# Shaping a nanobody against a bacterial cytidine deaminase

A phenylalanine juts from a helix of this bacterial cytidine deaminase, amid leucines and isoleucines that make a largely hydrophobic site. The binder is a nanobody, numbered sequentially along its chain rather than by an antibody scheme. All structures and changes in binding here are computed, and none is measured.

Target sequence: MGSIYLSWDEYFMGIALFTSLRSKDPSSKVGAVIVNHKNRIVGTGYNGFIAGVDESAFNWEREGDWLNTKYPYVVHAEANAVLNSTTINMENCRIYSTLFPCNECAKKIAQKEIKEIIYLSEKHRQQDFHQAAVKIFEVSGIKIRKLVMPPLSEIIKKFSDFLAV

Starting nanobody: QVQLVESGGGLVQAGGSLRLSCAASGSVSGTFMMGWYRQAPGKERELVAAIVHLLGTYYADSVKGRFTISRDNAKNTVYLQMNSLKPEDTAVYYCNFLILRGPPGDLVLEAYWGKGTPVTVSS

Computed backbone of the complex, before any changes:
Amino acid sequence: MGSIYLSWDEYFMGIALFTSLRSKDPSSKVGAVIVNHKNRIVGTGYNGFIAGVDESAFNWEREGDWLNTKYPYVVHAEANAVLNSTTINMENCRIYSTLFPCNECAKKIAQKEIKEIIYLSEKHRQQDFHQAAVKIFEVSGIKIRKLVMPPLSEIIKKFSDFLAV
Amino acid sequence: QVQLVESGGGLVQAGGSLRLSCAASGSVSGTFMMGWYRQAPGKERELVAAIVHLLGTYYADSVKGRFTISRDNAKNTVYLQMNSLKPEDTAVYYCNFLILRGPPGDLVLEAYWGKGTPVTVSS
């Protein structure tokens, strides 16, 4: 609790949190970071529409006809972290995500042979896609670990001590 | 550039309530933390309440259960609802935003402060 520097878990989840702030989604900002066994980042991603297009063709609505919402067009943070990576081989890597991965992202994580998922929060524990993601991770031998961050008072104090006030 | 303007302070009797507002002008995209500090005469500035991106809300022990921080993203405004006020809550209240700027490889965390809104709680 009182360490003067961040643990690796705190560091990489912190980077995932900052990465999520790049997302333009007004309702759900998610970030993900893939790290190799030498504690080097090999990919980052946040949820967003596909790169290289006029994003005004899509909208962030959550309600209404499915084709007029964000859901069919948005790329999830975990998928983007895999796709944006500069390495082909992710065997024995671990992924930090601010939100527990859906089943579609779980498939990609498993196919890249990532061996551990560390997540900050979950919102959809009872949904079929969440249960499917858990099954994919379990049958693939992928470790699932919820990260408990330090109390907010400790996190804020670290920022306050370094920010000129 | 971001400018923060607090409002809603004033004089109130003990047991009363006040609602502070902090309106941000300019781009607040990338806000990591927003919060309220207070400073009584002769005392150090203390953090009262904060909203931290994806990590939740913080309250100082002295205000837990009495104060509530909230936000209106459409108006770029953060609020502090202060109930069951006590004379020891008398202070100047300051709004603070910590905003993450820059590209992924060159991130800068910038602090923005309001000018403060005085709150006096009479016995």

Each mutant is made from, and compared with, the working design, which is the best one so far.

## 1. L100->V

Does L100->V weaken the predicted interaction between the binder and the target? No, the interaction is predicted to tighten. In CDR3, leucine and valine both rest against the target's F18 and L21, so the contacts alone do not explain the gain. The shorter side chain may fit there with less crowding. V100 joins the working design.

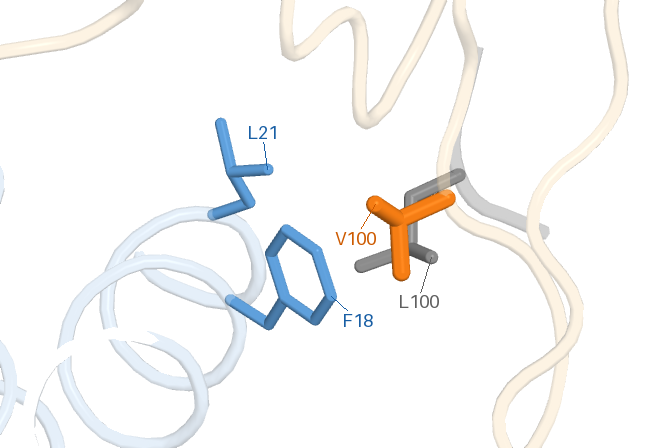
L100->V beside target F18 and L21, with the old side chain gray, the new one orange and the target's residues blue. Only one of the repeated predictions is pictured each time, with dashes for its possible hydrogen bonds; only those that persist from model to model count as bonds in the text.

## 2. L55->I/L107->G/A111->V

Would L55->I/L107->G/A111->V be expected to bind less well than the working design? Yes, much weaker binding is predicted, and no reliable pose emerges. Before the change, CDR2's L55 nestles among target L17, L120, L152 and I155, while in CDR3, L107 covers target F18 and A111 grazes target V165. Isoleucine branches nearer the backbone, glycine removes a side chain and valine adds bulk. Any of these could be responsible, and none is kept.

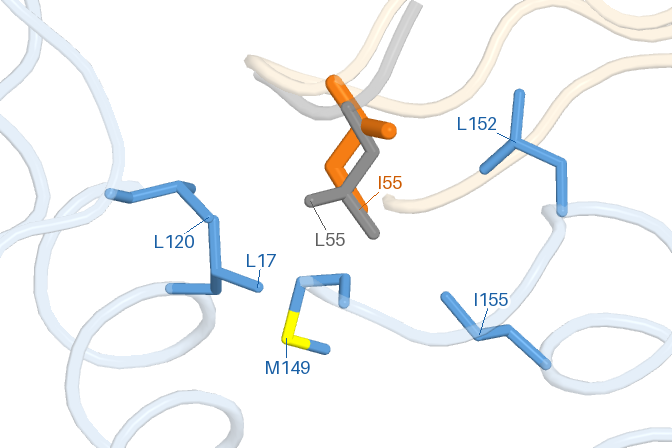
L55->I, laid onto the earlier design's pose, with target L17, L120, M149, L152 and I155.

## 3. H53->Y/T57->W

What happens to predicted binding with H53->Y/T57->W? It likely drops sharply, leaving no dependable model of the complex. In CDR2, H53 hydrogen-bonds to target S20 and lies against target L21 and K29, while T57 only brushes target L152. Tyrosine may be too long to preserve that bond, or tryptophan too bulky for its place. Both are discarded.

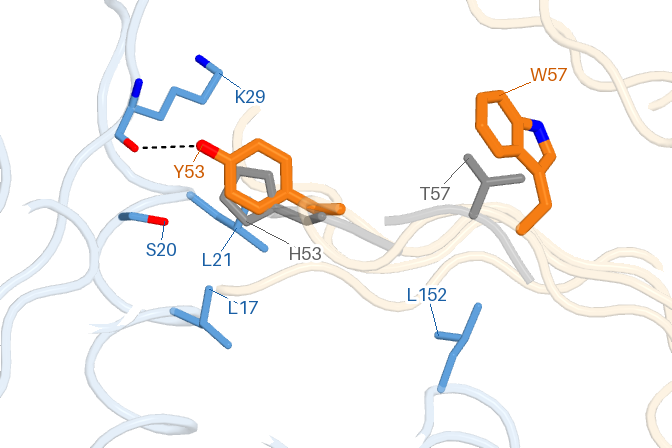
H53->Y/T57->W with target L17, S20, L21, K29 and L152.

## 4. T31->I/L54->P

True or false: T31->I/L54->P would outperform the working design in predicted binding. False, it is expected to underperform badly, with no trustworthy placement on the target. CDR1's T31 hardly reaches target L21, whereas CDR2's L54 sits against target L17 and T98. Proline shortens that reach and constrains the backbone next to H53, making it the likelier cause, though neither substitution is tested alone. The working design stands.

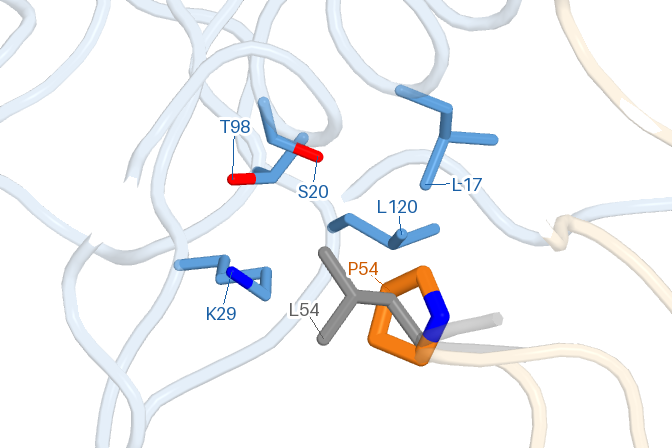
L54->P, laid onto the earlier design's pose, with target L17, S20, K29, T98 and L120.

## 5. L98->M/L107->F

Would ordering L98->M/L107->F be expected to give me a better binder than I have now? Yes, a better binder is predicted. In CDR3, L98 touches target L163, and the flexible methionine also reaches target F159 and S160. At 107, phenylalanine keeps the contact with target F18 and adds target I15. Nearby, the binder's P104 settles against target T44. Broader hydrophobic coverage plausibly explains the gain, and both substitutions are carried forward.

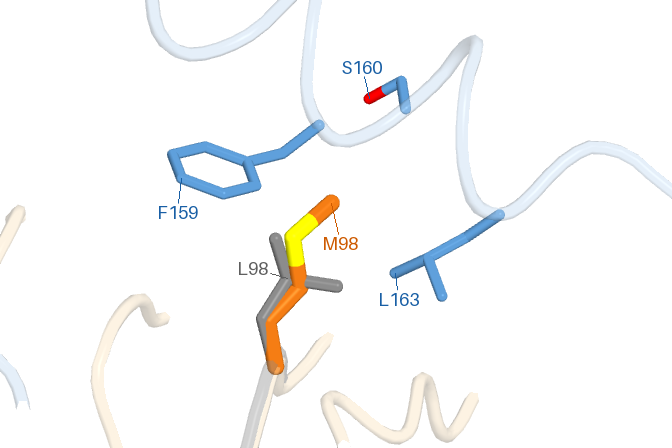
L98->M with target F159, S160 and L163.

## 6. F32->H

Does F32->H weaken the modelled interaction? Yes, it is predicted to weaken it severely, and no convincing pose is found. CDR1's F32 lies among target F18, L21 and F159, bridging two helical stretches of the site. Histidine is also a flat ring, but its polar nitrogens probably find no partners among these nonpolar side chains. F32 stays.

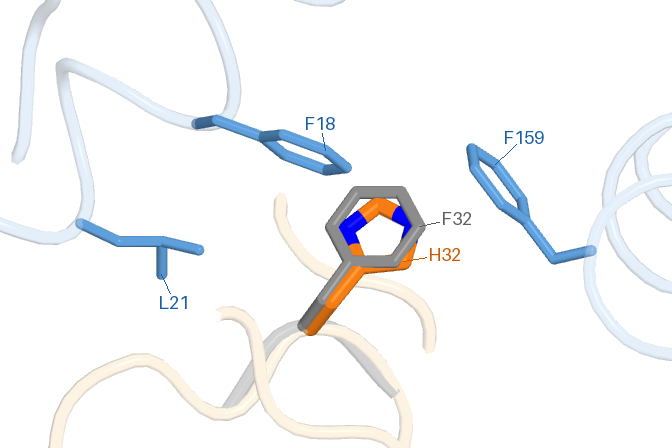
F32->H, laid onto the earlier design's pose, with target F18, L21 and F159.

## 7. M33->I/Y58->F/M98->L

Would M33->I/Y58->F/M98->L be expected to bind less well than the working design? No, better binding is predicted. In CDR1, position 33 moves its contact from target I156 to F159. In CDR2, position 58 sheds a hydroxyl but stays against target L152, S153 and I156. The restored L98 keeps target F159 and L163 while trading S160 for F162, and the binder's L109 gains target F18. Closer packing around the target's phenylalanines may be the benefit, though no single substitution can be credited. All three are kept.

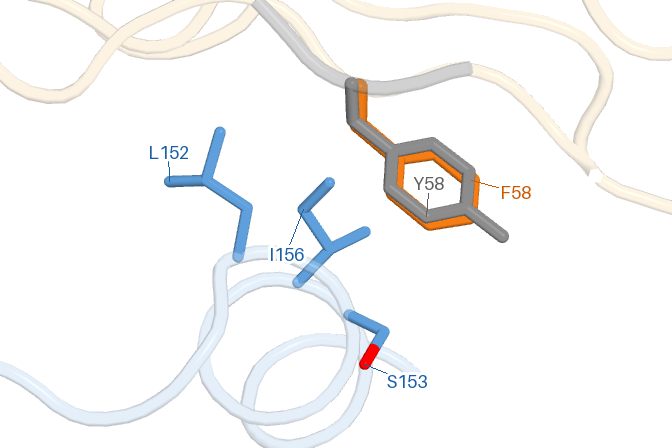
Y58->F with target L152, S153 and I156.

## 8. F58->Y/V100->L/V108->A

What happens to predicted binding with F58->Y/V100->L/V108->A? It likely goes down. Positions 58 and 100 keep their target partners, and CDR3's position 108 has no consistent contact either way. The losses appear elsewhere: the binder's L98 leaves target F159, and its L109 leaves target F18 and F162. The longer leucine at 100 may displace the loop, which would agree with the first mutant, but the other substitutions could contribute. None is retained.

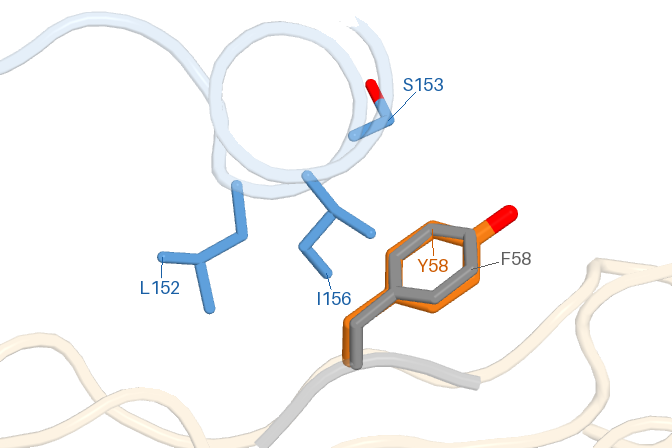
F58->Y with target L152, S153 and I156.

## 9. F58->S/L109->Y

True or false: F58->S/L109->Y would outperform the working design. False, it is expected to underperform. The small serine at 58 holds on to target L152 but loses S153 and I156. In CDR3, tyrosine at 109 still meets target F18 and F159, but misses the F162 that leucine reaches. Both positions give up hydrophobic contact, so either may account for the decline. F58 and L109 remain.

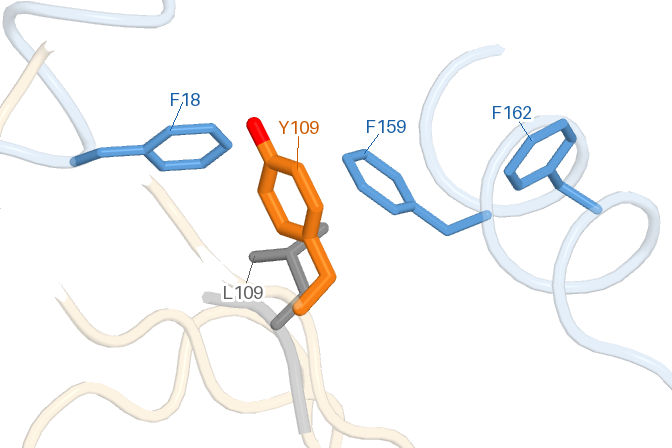
L109->Y with target F18, F159 and F162.

## 10. G30->S/G105->P

Would ordering G30->S/G105->P be expected to give me a better binder? No, the prediction is an equivalent one. CDR1's position 30 skims target L21 as either residue. In CDR3, G105 has no lasting contact, and proline only grazes target I15, I41 and T44. The binder's F32 also slips off target L21. These shifts seem to be minor or to cancel, and neither substitution is adopted.

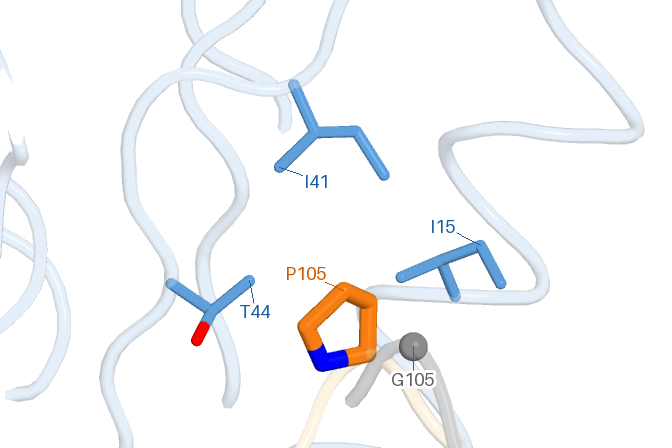
G105->P with target I15, I41 and T44.

## 11. G30->S

Does G30->S on its own weaken the predicted interaction? No, the modelled interaction is essentially unaffected. Serine rests more fully on target L21 than glycine does, but a small polar side chain probably gains little from a leucine. The working design keeps G30.

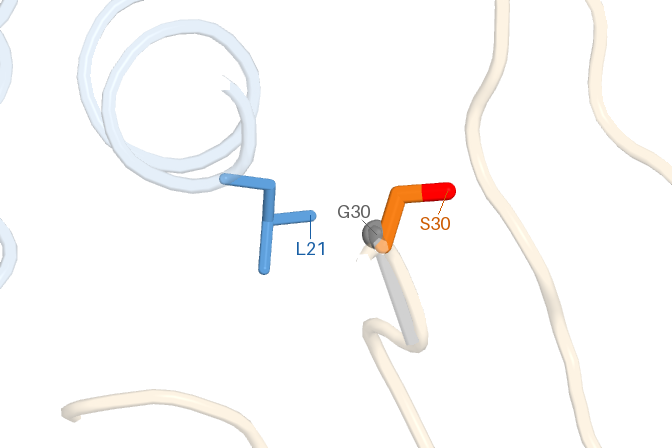
G30->S beside target L21.

## 12. F107->T

Would F107->T be expected to bind less well than the working design? Yes, weaker binding is predicted. The phenylalanine spans target I15 and F18, whereas threonine makes no consistent contact with the target. As the only substitution here, it suggests that this CDR3 position needs a large nonpolar side chain to reach the helix. F107 stays.

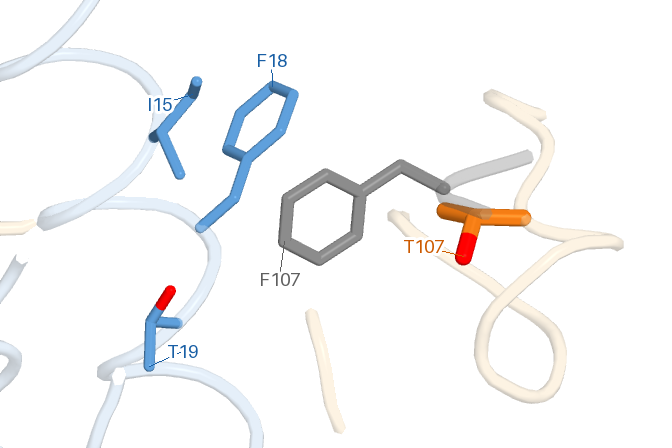
F107->T with target I15, F18 and T19.

## 13. G30->S/D106->S

What happens to predicted binding with G30->S/D106->S? It likely stays put. Position 30 only brushes target L21 before and after, and CDR3's position 106 stays largely clear of the target, so its charge appears to matter little. The binder's F32 exchanges target L21 for L17, one leucine for another. The working design is unchanged.

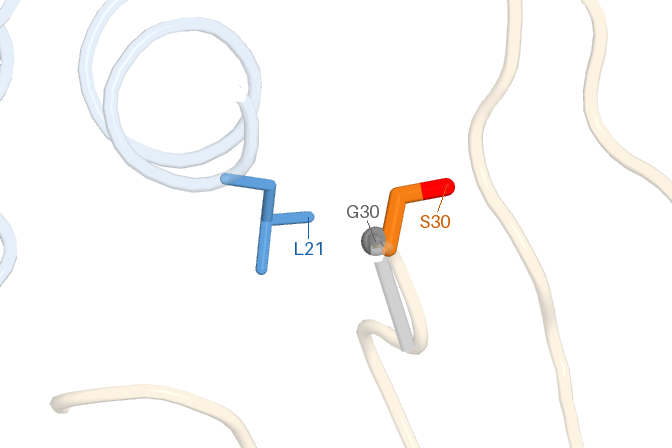
G30->S next to target L21.

## 14. L54->H/V100->Y/L109->I

True or false: L54->H/V100->Y/L109->I would outperform the working design. False, it is predicted to fall far short, with no credible pose. Histidine brings polarity to where L54 meets target L17 and T98. Tyrosine adds bulk where V100 meets target F18 and L21. Isoleucine reshapes the side chain that spans target F18, F159 and F162. Each is a plausible cause, and all are dropped.

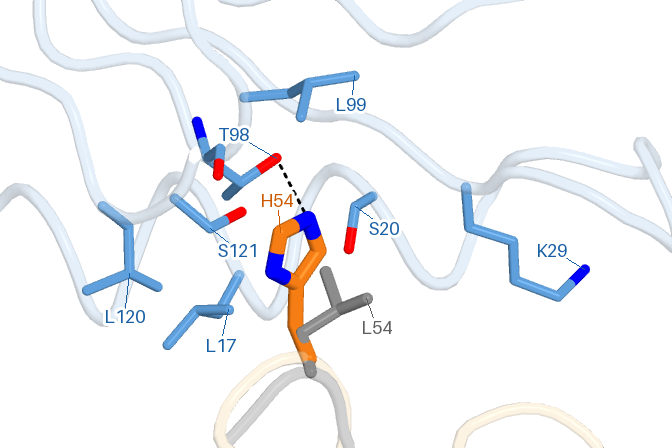
L54->H with target L17, S20, K29, T98 and L120 among the surrounding residues.

## 15. S29->N

Would ordering S29->N be expected to give me a better binder? No, an equivalent binder is predicted. Neither residue at this CDR1 position engages the target consistently. The binder's framework W113 gains a hydrogen bond to the backbone of target L163, but with no evident benefit. S29 is retained.

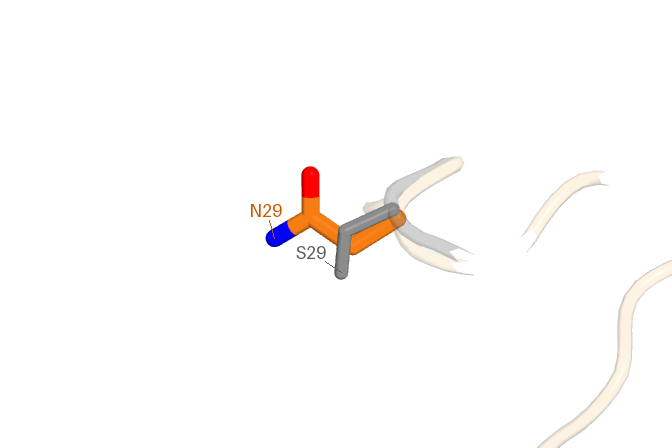
S29->N, with no target residue close enough to be drawn.

## The resulting design

The best design is mutant 7, which differs from the start by M33->I/Y58->F/L100->V/L107->F. It is predicted to bind far better than the starting nanobody, and its interface is modelled with confidence.

Final nanobody: QVQLVESGGGLVQAGGSLRLSCAASGSVSGTFIMGWYRQAPGKERELVAAIVHLLGTFYADSVKGRFTISRDNAKNTVYLQMNSLKPEDTAVYYCNFLIVRGPPGDFVLEAYWGKGTPVTVSS

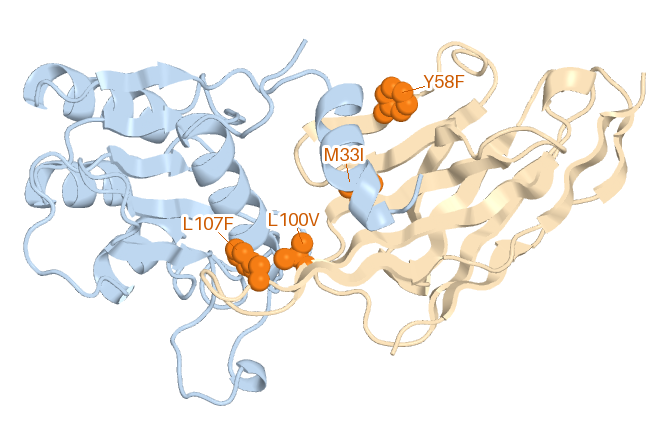
The final complex, with the target pale blue, the binder pale orange and the side chains that differ from the start as orange spheres.

## What this target wants

The predictions favor close hydrophobic packing around target F18 and F159. The clearest preferences in the binder, each from a lone substitution, are phenylalanine over histidine at 32, valine over leucine at 100, and phenylalanine over threonine at 107. Aliphatic I33, L98 and L109 complete the coverage of target F159, with the two leucines also reaching F162.

In CDR2, the favored design keeps H53 for its hydrogen bond to target S20, leucines at 54 and 55 against target L17, and a phenyl ring at 58 over target L152 and I156. These preferences are less certain, because the positions change only alongside others.

The predictions argue against polar replacements at 32 and 107 and extra bulk at 100, and more tentatively against reshaping positions 53 to 55 or shrinking 58. The peripheral positions 29, 30, 105 and 106 tolerate the substitutions tried, but offer no predicted gain.